# A nanobody against a plasmid stabilization protein

How does a binder cover a surface that mixes charged side chains, nonpolar patches and exposed backbone? That is the problem posed by our target, a plasmid stabilization protein from Hyphomicrobiales. The site spans helices and strands, and each polar group buried there gives up water and needs a partner in return.

The target sequence is: MVHRIAFHARAEAEIDELYELLRDKAGPAIAGTYVGGIYDLIDGLRMFPERGSLRQGKVPDLRIIGYRRRVSIAFVVQKDVVHILGVFYGGRDAQSLLEDRV

We start from this nanobody: EVQLVESGGGVVQPGRSLRLSCAASGFTISDSNMHWVRQAPGKGLEWIGNIKKSGHTRYNPSLKSLVTISRDDSTNTLYLQMNSLRAEDTAIYYCAKSDSAGFSYYDVEGLDYWGKGTLVTVSS

Predicted starting complex, target first:
Amino acid sequence: MVHRIAFHARAEAEIDELYELLRDKAGPAIAGTYVGGIYDLIDGLRMFPERGSLRQGKVPDLRIIGYRRRVSIAFVVQKDVVHILGVFYGGRDAQSLLEDRV
Amino acid sequence: EVQLVESGGGVVQPGRSLRLSCAASGFTISDSNMHWVRQAPGKGLEWIGNIKKSGHTRYNPSLKSLVTISRDDSTNTLYLQMNSLRAEDTAIYYCAKSDSAGFSYYDVEGLDYWGKGTLVTVSS
Repeated sequence: MVHRIAFHARAEAEIDELYELLRDKAGPAIAGTYVGGIYDLIDGLRMFPERGSLRQGKVPDLRIIGYRRRVSIAFVVQKDVVHILGVFYGGRDAQSLLEDRV
Repeated sequence: EVQLVESGGGVVQPGRSLRLSCAASGFTISDSNMHWVRQAPGKGLEWIGNIKKSGHTRYNPSLKSLVTISRDDSTNTLYLQMNSLRAEDTAIYYCAKSDSAGFSYYDVEGLDYWGKGTLVTVSS
């Protein structure tokens, strides 16, 4: 079954913030390509939603998948929906922030 | 009340360009992720692309080189620029948005508000 992708509003804001950061540092072309790659990775979860590493913690069944060693994408799979909970730049683990997003 | 009204459709010759408009009311378009979708005769809905609150755009890979989405926040209007039009681009074109609080779906099933559409016919 092909899964649907749903973004938490904070996850969308985190991607937008990363786009703005990269645009300011390297211009819109580089920022667009980088962020486009994040969305392409996320789109792949429609077919293969159980990728990434399961993480123990307060969010049950939390999965993390990385992009270019600088971005962590946090998500859970519930029924036929992949819920994108957070997008973190710089290798930070902000799992405590994700509890309010489930 | 959320309303979306598309305009700018019509009959155009192959190879030409066309810009469609979507006038939005009842909400501020810069606060939403706005989408364009089309439906060719006898076909299913095809997602064209979106523009995010940040202004970042994404496009269906099969259409990426042919379309550009933009918006004018001062007039609350969304645009779709289409270039090098082909007969297969004949379709009803819709603008759309979701109503989800907390989560946004990026598929046609997740779009809650739709305009009536504007017909584009590419024909010699």

Every structure and outcome here is a computed prediction, untested by experiment. Numbering runs sequentially along each chain, without an antibody scheme.

At the start, the binder's CDR2 loop lies against the target's helices, while CDR3 runs along a strand. Each trial edits the best design so far, which we call the incumbent, and is judged against it.

## Trial 1: p.Arg58Gly

We begin with p.Arg58Gly, and predicted affinity is essentially unchanged, so the start remains the incumbent. Binder Arg58 rests on target Tyr39 and forms salt bridges with Asp40 and Asp43. Glycine keeps none of this, and binder Lys52 loses its hydrogen bond to target Tyr39. Why no penalty? Perhaps those salt bridges only just repay the cost of shedding water.

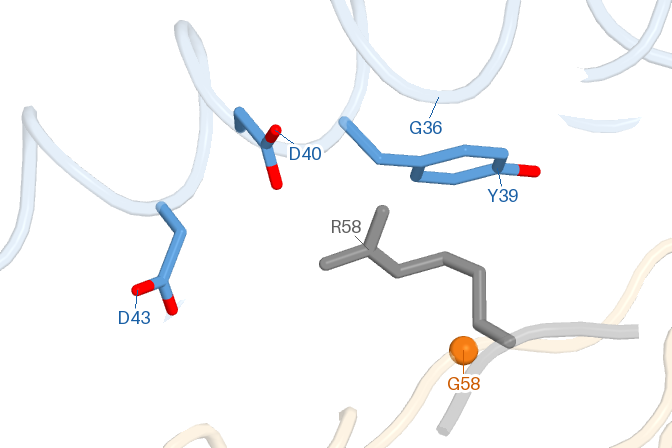
The p.Arg58Gly edit, with the old residue in gray, the new in orange, and target Gly36, Tyr39, Asp40 and Asp43 in blue. Dashes in these pictures mark polar contacts in a single prediction; the discussion ignores those that don't recur across predictions.

## Trial 2: p.Ser54Asp + p.Tyr105Ala

With p.Ser54Asp + p.Tyr105Ala, predicted binding is much weaker. In the incumbent, Ser54 hydrogen-bonds to target Asp16, and Tyr105 covers target Arg4, Ala6 and Val81. The variant cannot be placed reliably. Setting one acid beside another could hurt, as could removing the ring.

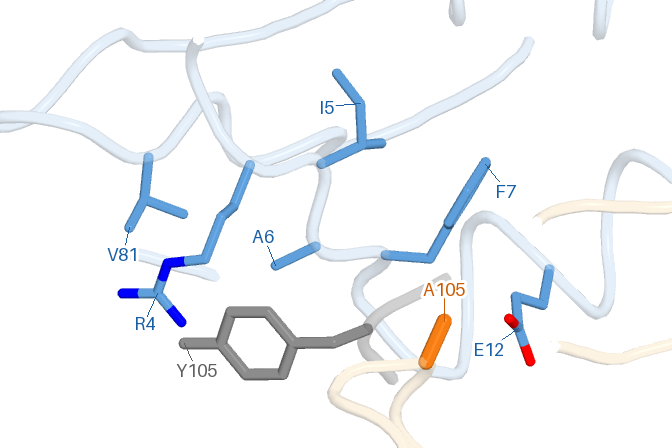
The p.Tyr105Ala edit, with target residues including Arg4, Ala6 and Val81.

## Trial 3: p.Ser54Met + p.Phe103Gly

The pair p.Ser54Met + p.Phe103Gly ranks worse, and its position on the target is uncertain. Methionine lacks the hydroxyl that serine offers target Asp16. Glycine removes the ring lying against target Ala6, Phe7, His8, His83 and Leu85. Either loss might be responsible.

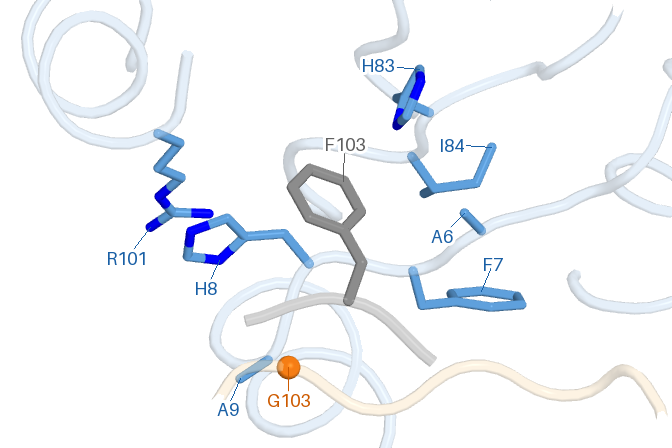
The p.Phe103Gly edit near target Ala6, Phe7, His8 and His83.

## Trial 4: p.His56Phe + p.Gly110Glu

With p.His56Phe + p.Gly110Glu, predicted affinity is much higher, and both edits enter the incumbent. Binder His56 touches target Tyr19, Gly32 and Val35; phenylalanine keeps these and adds Gly36 and Tyr39. Glycines leave a flat stretch on a helix, which plausibly suits a nonpolar ring. Binder position 110 only grazes target Arg4, before and after.

The binder also shifts. Its Ser54 gains a backbone hydrogen bond to target Arg23, while its Asn33 and Gly102 lose hydrogen bonds to target Glu12 and Ala9, respectively. This trial alone cannot divide the credit between the edits.

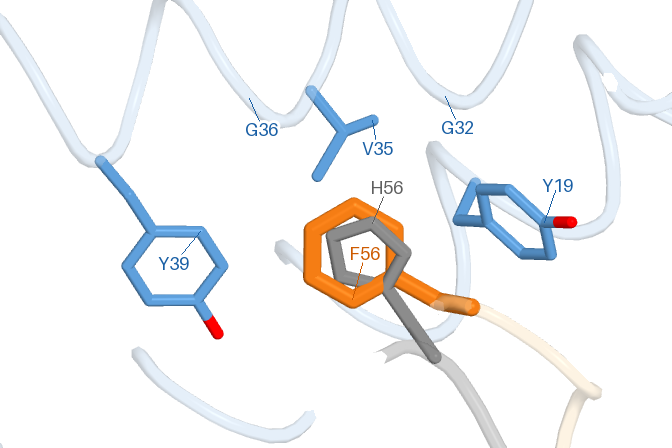
The p.His56Phe edit against target Tyr19, Gly32, Val35, Gly36 and Tyr39.

## Trial 5: p.Phe56His + p.Tyr106Asp

Next comes p.Phe56His + p.Tyr106Asp, and the modelled interaction gets much weaker. In a shifted pose, binder His56 retains only Tyr39 of the target's helical patch. Binder Tyr106 leans on target Asp43 and Arg46, whereas its replacement finds no lasting partner here. Both positions lose contacts, so we cannot single out either.

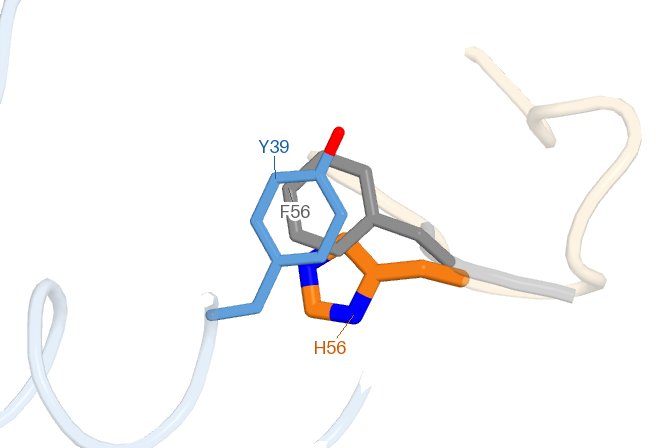
The p.Phe56His edit beside target Tyr39, with the old binder laid onto the new pose.

## Trial 6: p.Phe56Val + p.Gly102Val

The combination p.Phe56Val + p.Gly102Val ranks far worse and yields no dependable pose. Valine is probably too short to span the patch under binder Phe56. Binder Gly102 only brushes target Phe7 and Glu12, but a branched side chain there could restrict the loop's shape.

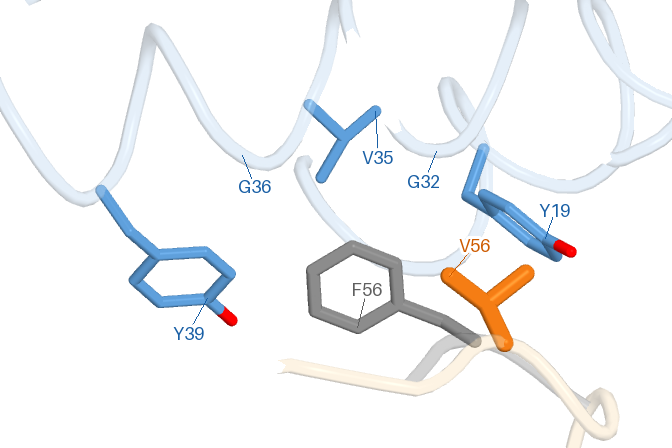
The p.Phe56Val edit, overlaid on the earlier pose, with target Tyr19, Gly32, Val35, Gly36 and Tyr39.

## Trial 7: p.Lys52Asp + p.Gly102Leu

Predicted affinity is far lower for p.Lys52Asp + p.Gly102Leu. Binder Lys52 forms salt bridges with target Glu12 and Asp16 and a hydrogen bond with Tyr39. Aspartate would face those acids with their own charge, and leucine adds bulk where glycine scarcely meets the target. Without a trustworthy pose, both explanations remain inferences.

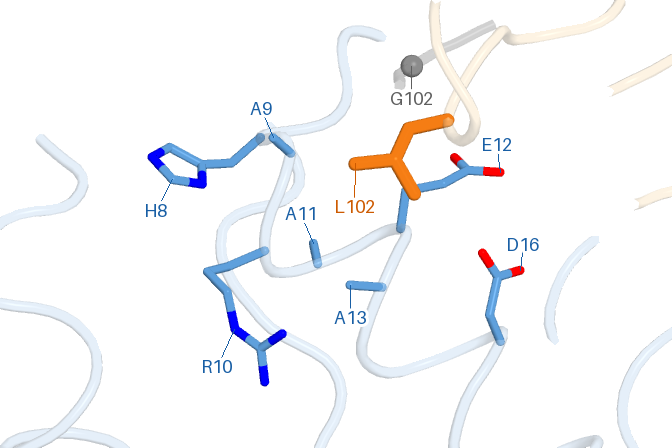
The p.Gly102Leu edit, overlaid on the earlier pose, near target His8, Ala9 and Glu12.

## Trial 8: p.Asn33Ser + p.Glu110Gly

Predicted binding is stronger with p.Asn33Ser + p.Glu110Gly. The incumbent now carries Ser33 and Phe56, with glycine restored at 110. Neither asparagine nor serine at 33 holds a steady contact, and position 110 merely loses its glancing touch on target Arg4, so the edited residues' own contacts do not explain the gain.

The pose moves, however. Binder Gly102 regains its backbone hydrogen bond with target Ala9, and binder Phe103 settles onto target Ala6 and Phe7. The benefit may come indirectly, through the seating of CDR3.

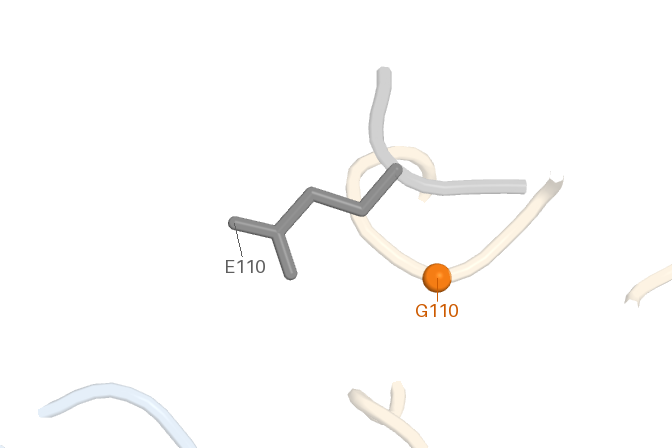
The p.Glu110Gly edit, with the old binder laid onto the new pose and no target residue close enough to draw.

## Trial 9: p.Arg58Asn + p.Tyr105Gln

After p.Arg58Asn + p.Tyr105Gln, the design ranks far worse. Asparagine still touches target Tyr39 but gives up the salt bridges. Glutamine leaves the tyrosine's place on target Arg4, Ala6 and Val81, and the backbone hydrogen bonds to target Ile5 and Phe7 disappear. Since the start tolerates losing Arg58, suspicion falls mainly on position 105.

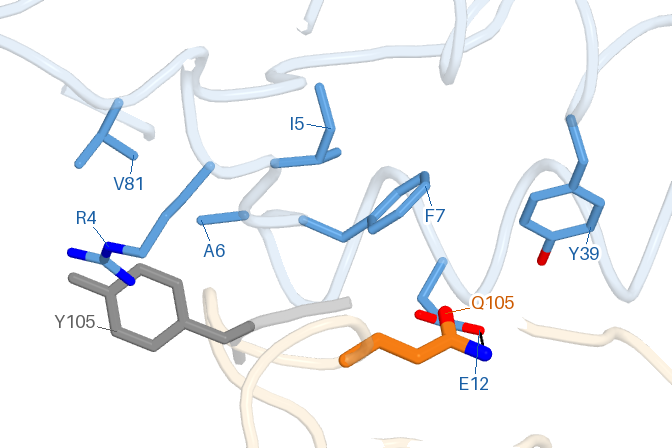
The p.Tyr105Gln edit, with target Arg4, Ala6, Phe7, Glu12, Tyr39 and Val81.

## Trial 10: p.Phe103Ser + p.Tyr106Phe

The modelled interaction gets weaker with p.Phe103Ser + p.Tyr106Phe. Serine hardly reaches the target, vacating the patch around its His8, His83 and Leu85. Binder Tyr106 contacts target Ile5, Phe7, Tyr39 and Asp43, but phenylalanine keeps only Asp43. Backbone bonds to target Ile5, Phe7 and Ala9 also go, suggesting that side-chain fit helps hold the loop in register.

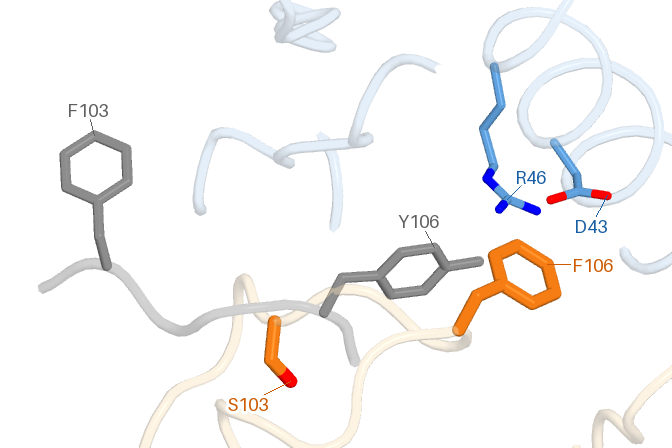
The p.Phe103Ser + p.Tyr106Phe edits and target Asp43 and Arg46, with the old binder laid onto the new pose.

## Trial 11: p.Tyr105Arg

On its own, p.Tyr105Arg makes predicted affinity much lower. The tyrosine hydrogen-bonds to target Arg4 and lies across Arg4, Ala6 and Val81. Arginine instead pairs with target Asp43, and binder Tyr106 loses its backbone bond to target Ile5. Here the cause is a single edit, and the new salt bridge apparently cannot replace the ring's packing.

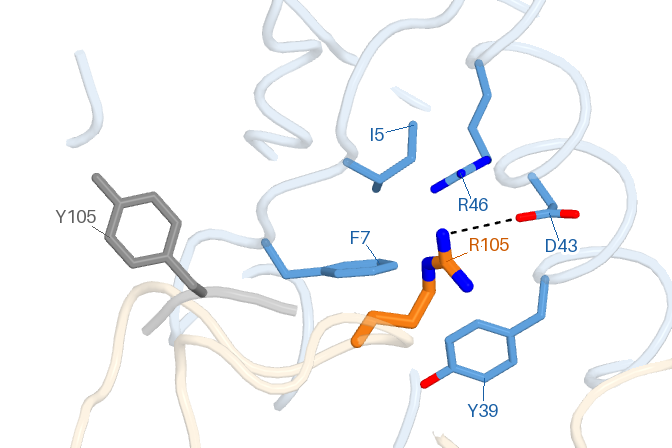
The p.Tyr105Arg edit near target Tyr39, Asp43 and Arg46, with the old binder laid onto the new pose.

## Trial 12: p.Ser104Gly + p.Asp107Leu

Now take p.Ser104Gly + p.Asp107Leu: predicted binding is far weaker. Binder position 104 loses its backbone hydrogen bond with target Phe7, and leucine cannot keep the aspartate's salt bridge to target Arg46. Notice that binder Gly102 switches backbone partners, from target Ala9 to Phe7. The loop seems to slip, whether through added flexibility or lost charge.

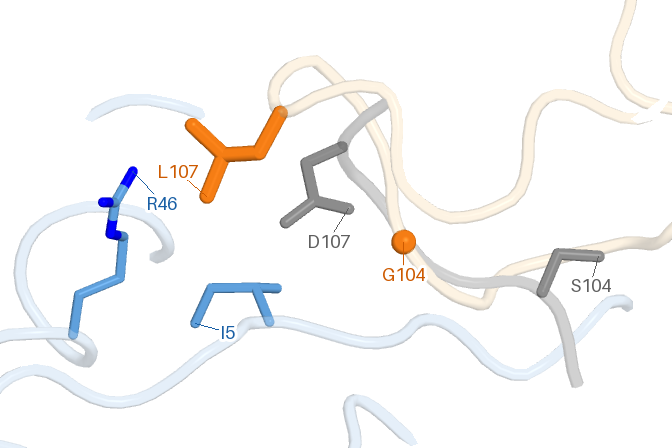
The p.Ser104Gly + p.Asp107Leu edits and target Ile5 and Arg46, with the old binder laid onto the new pose.

## Trial 13: p.Gly102Glu + p.Tyr105Arg

The variant p.Gly102Glu + p.Tyr105Arg ranks far worse. Glutamate preserves the backbone bond to target Ala9 and adds packing and a hydrogen bond with His8. Arginine, though, gives up target Ala6 and Val81 and brings positive charge close to Arg4. Given trial 11, it could account for the drop by itself.

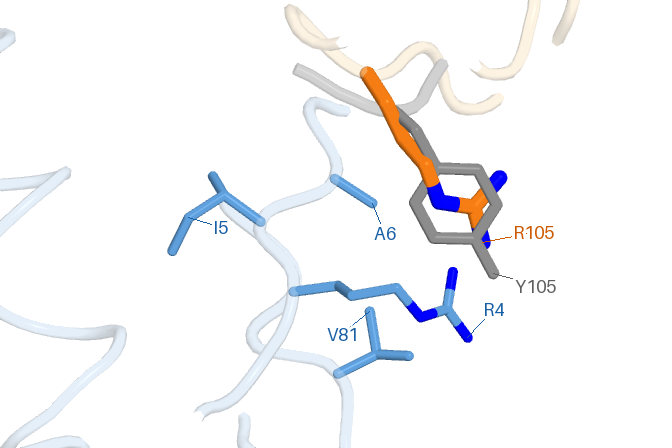
The p.Tyr105Arg edit beside target Arg4, Ile5, Ala6 and Val81.

## Trial 14: p.Phe56Lys + p.Phe103Tyr

With p.Phe56Lys + p.Phe103Tyr, the modelled interaction gets far weaker, and no clear pose emerges. Lysine would bring a charge onto the largely nonpolar patch around target Val35. Tyrosine would need room for a hydroxyl where phenylalanine meets target His83 and Leu85. We cannot tell which matters more.

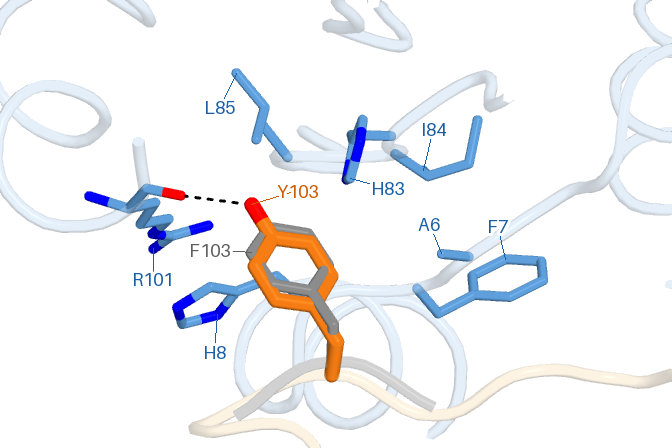
The p.Phe103Tyr edit among target Ala6, Phe7, His8, His83 and Leu85.

## Trial 15: p.Ser54Asp + p.Tyr105Phe

For p.Ser54Asp + p.Tyr105Phe, predicted affinity is much lower. The incumbent's Ser54 sits against target Tyr19 and Glu20, so aspartate may meet repulsion. Phenylalanine lacks the hydroxyl of binder Tyr105, possibly costing the hydrogen bond to target Arg4. The variant's placement is too uncertain to confirm either idea.

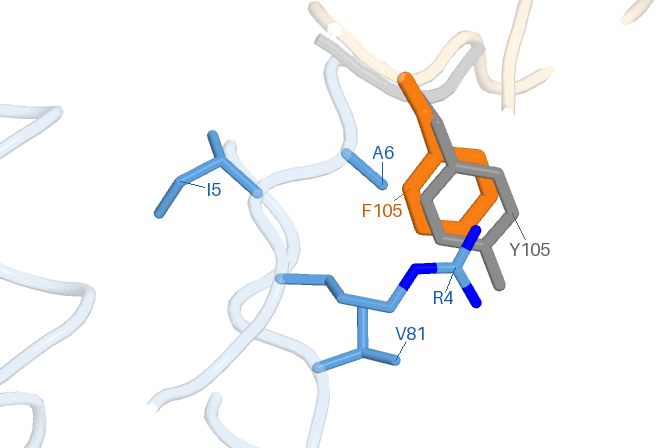
The p.Tyr105Phe edit next to target Arg4, Ile5, Ala6 and Val81.

## Trial 16: p.Tyr106Asp

On its own, p.Tyr106Asp makes predicted binding stronger, and it joins the incumbent. Aspartate keeps the backbone bond to target Ile5 and the packing against Ile5 and Phe7. It gives up the ring's contacts with target Tyr39 and Asp43, but gains a salt bridge and a backbone hydrogen bond to Arg46. That pairing appears to outweigh the like charge of nearby Asp43. Elsewhere, target Asp16 trades its salt bridge with binder Lys52 for a hydrogen bond with binder Ser54.

Recall that this same edit finds no partner in trial 5, alongside His56 and on an earlier incumbent. An edit's value can depend on the rest of the design.

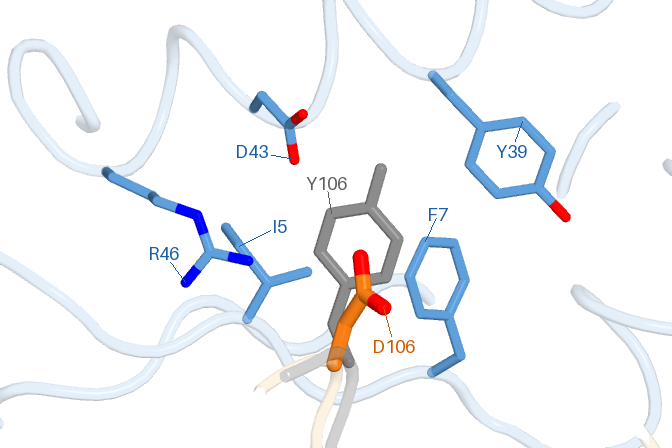
The p.Tyr106Asp edit with target Ile5, Phe7, Tyr39, Asp43 and Arg46.

## Trial 17: p.Arg58His + p.Ser104Leu

The pair p.Arg58His + p.Ser104Leu ranks worse, so the incumbent stays. Histidine touches target Phe7 and Tyr39 but loses the salt bridges to Asp40 and Asp43. Leucine retains the backbone bond to target Phe7. Trial 1 cautions against blaming the salt bridges alone; looser packing may contribute, as binder Phe56 leaves target Gly36 and binder Asp106 leaves target Phe7.

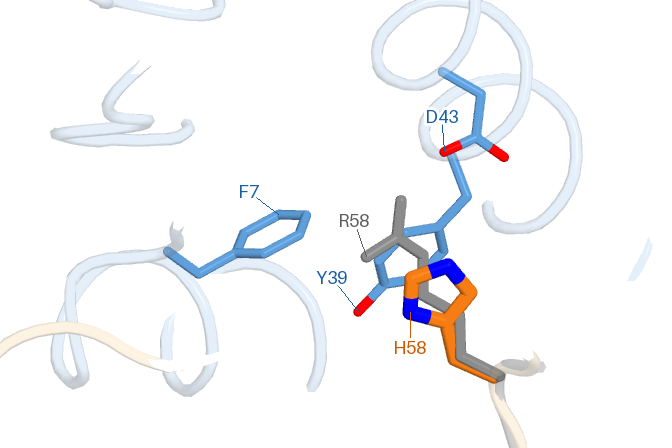
The p.Arg58His edit near target Phe7, Tyr39 and Asp43, with the old binder laid onto the new pose.

## What this target wants from a binder

The best design overall comes from trial 16. It carries p.Asn33Ser + p.His56Phe + p.Tyr106Asp, ranks far better than the start, and has a confidently predicted interface.

Its sequence is: EVQLVESGGGVVQPGRSLRLSCAASGFTISDSSMHWVRQAPGKGLEWIGNIKKSGFTRYNPSLKSLVTISRDDSTNTLYLQMNSLRAEDTAIYYCAKSDSAGFSYDDVEGLDYWGKGTLVTVSS

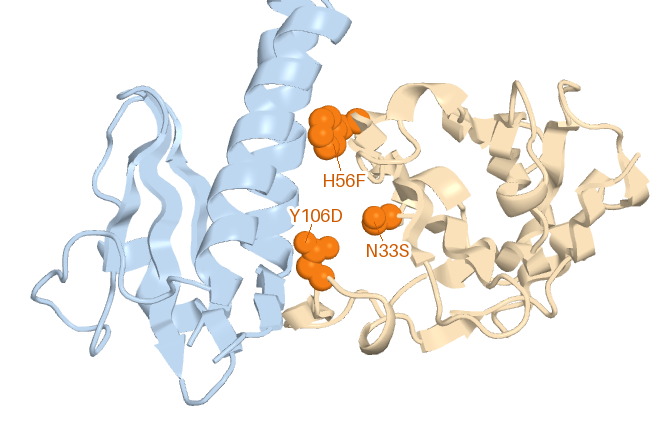
The whole final complex, with the target pale blue, the binder pale orange, and side chains that differ from the start as orange spheres.

On the helices, the predictions favor phenylalanine at binder position 56, covering the target's patch of Tyr19, Gly32, Val35, Gly36 and Tyr39. Beside it, they favor keeping the binder's positive Lys52 and small, polar Ser54 opposite the target's acids. Binder Arg58 pairs with acids too, although it is dispensable in the starting design.

Along the strand, they favor a CDR3 whose positions 102, 104 and 106 bond through the backbone to target Ala9, Phe7 and Ile5. Glycine and serine serve at 102 and 104, while the rings of Phe103 and Tyr105 cover the adjoining surface. Aspartates at binder positions 106 and 107 meet target Arg46 and Arg4.

The clearest thing to avoid is arginine at binder position 105. Paired edits also argue, less directly, against acids at 52 or 54, a small or charged residue at 56, and removing the ring at 103. Above all, the predictions favor keeping the aromatic packing and backbone pairing intact, and adding charge where it complements them.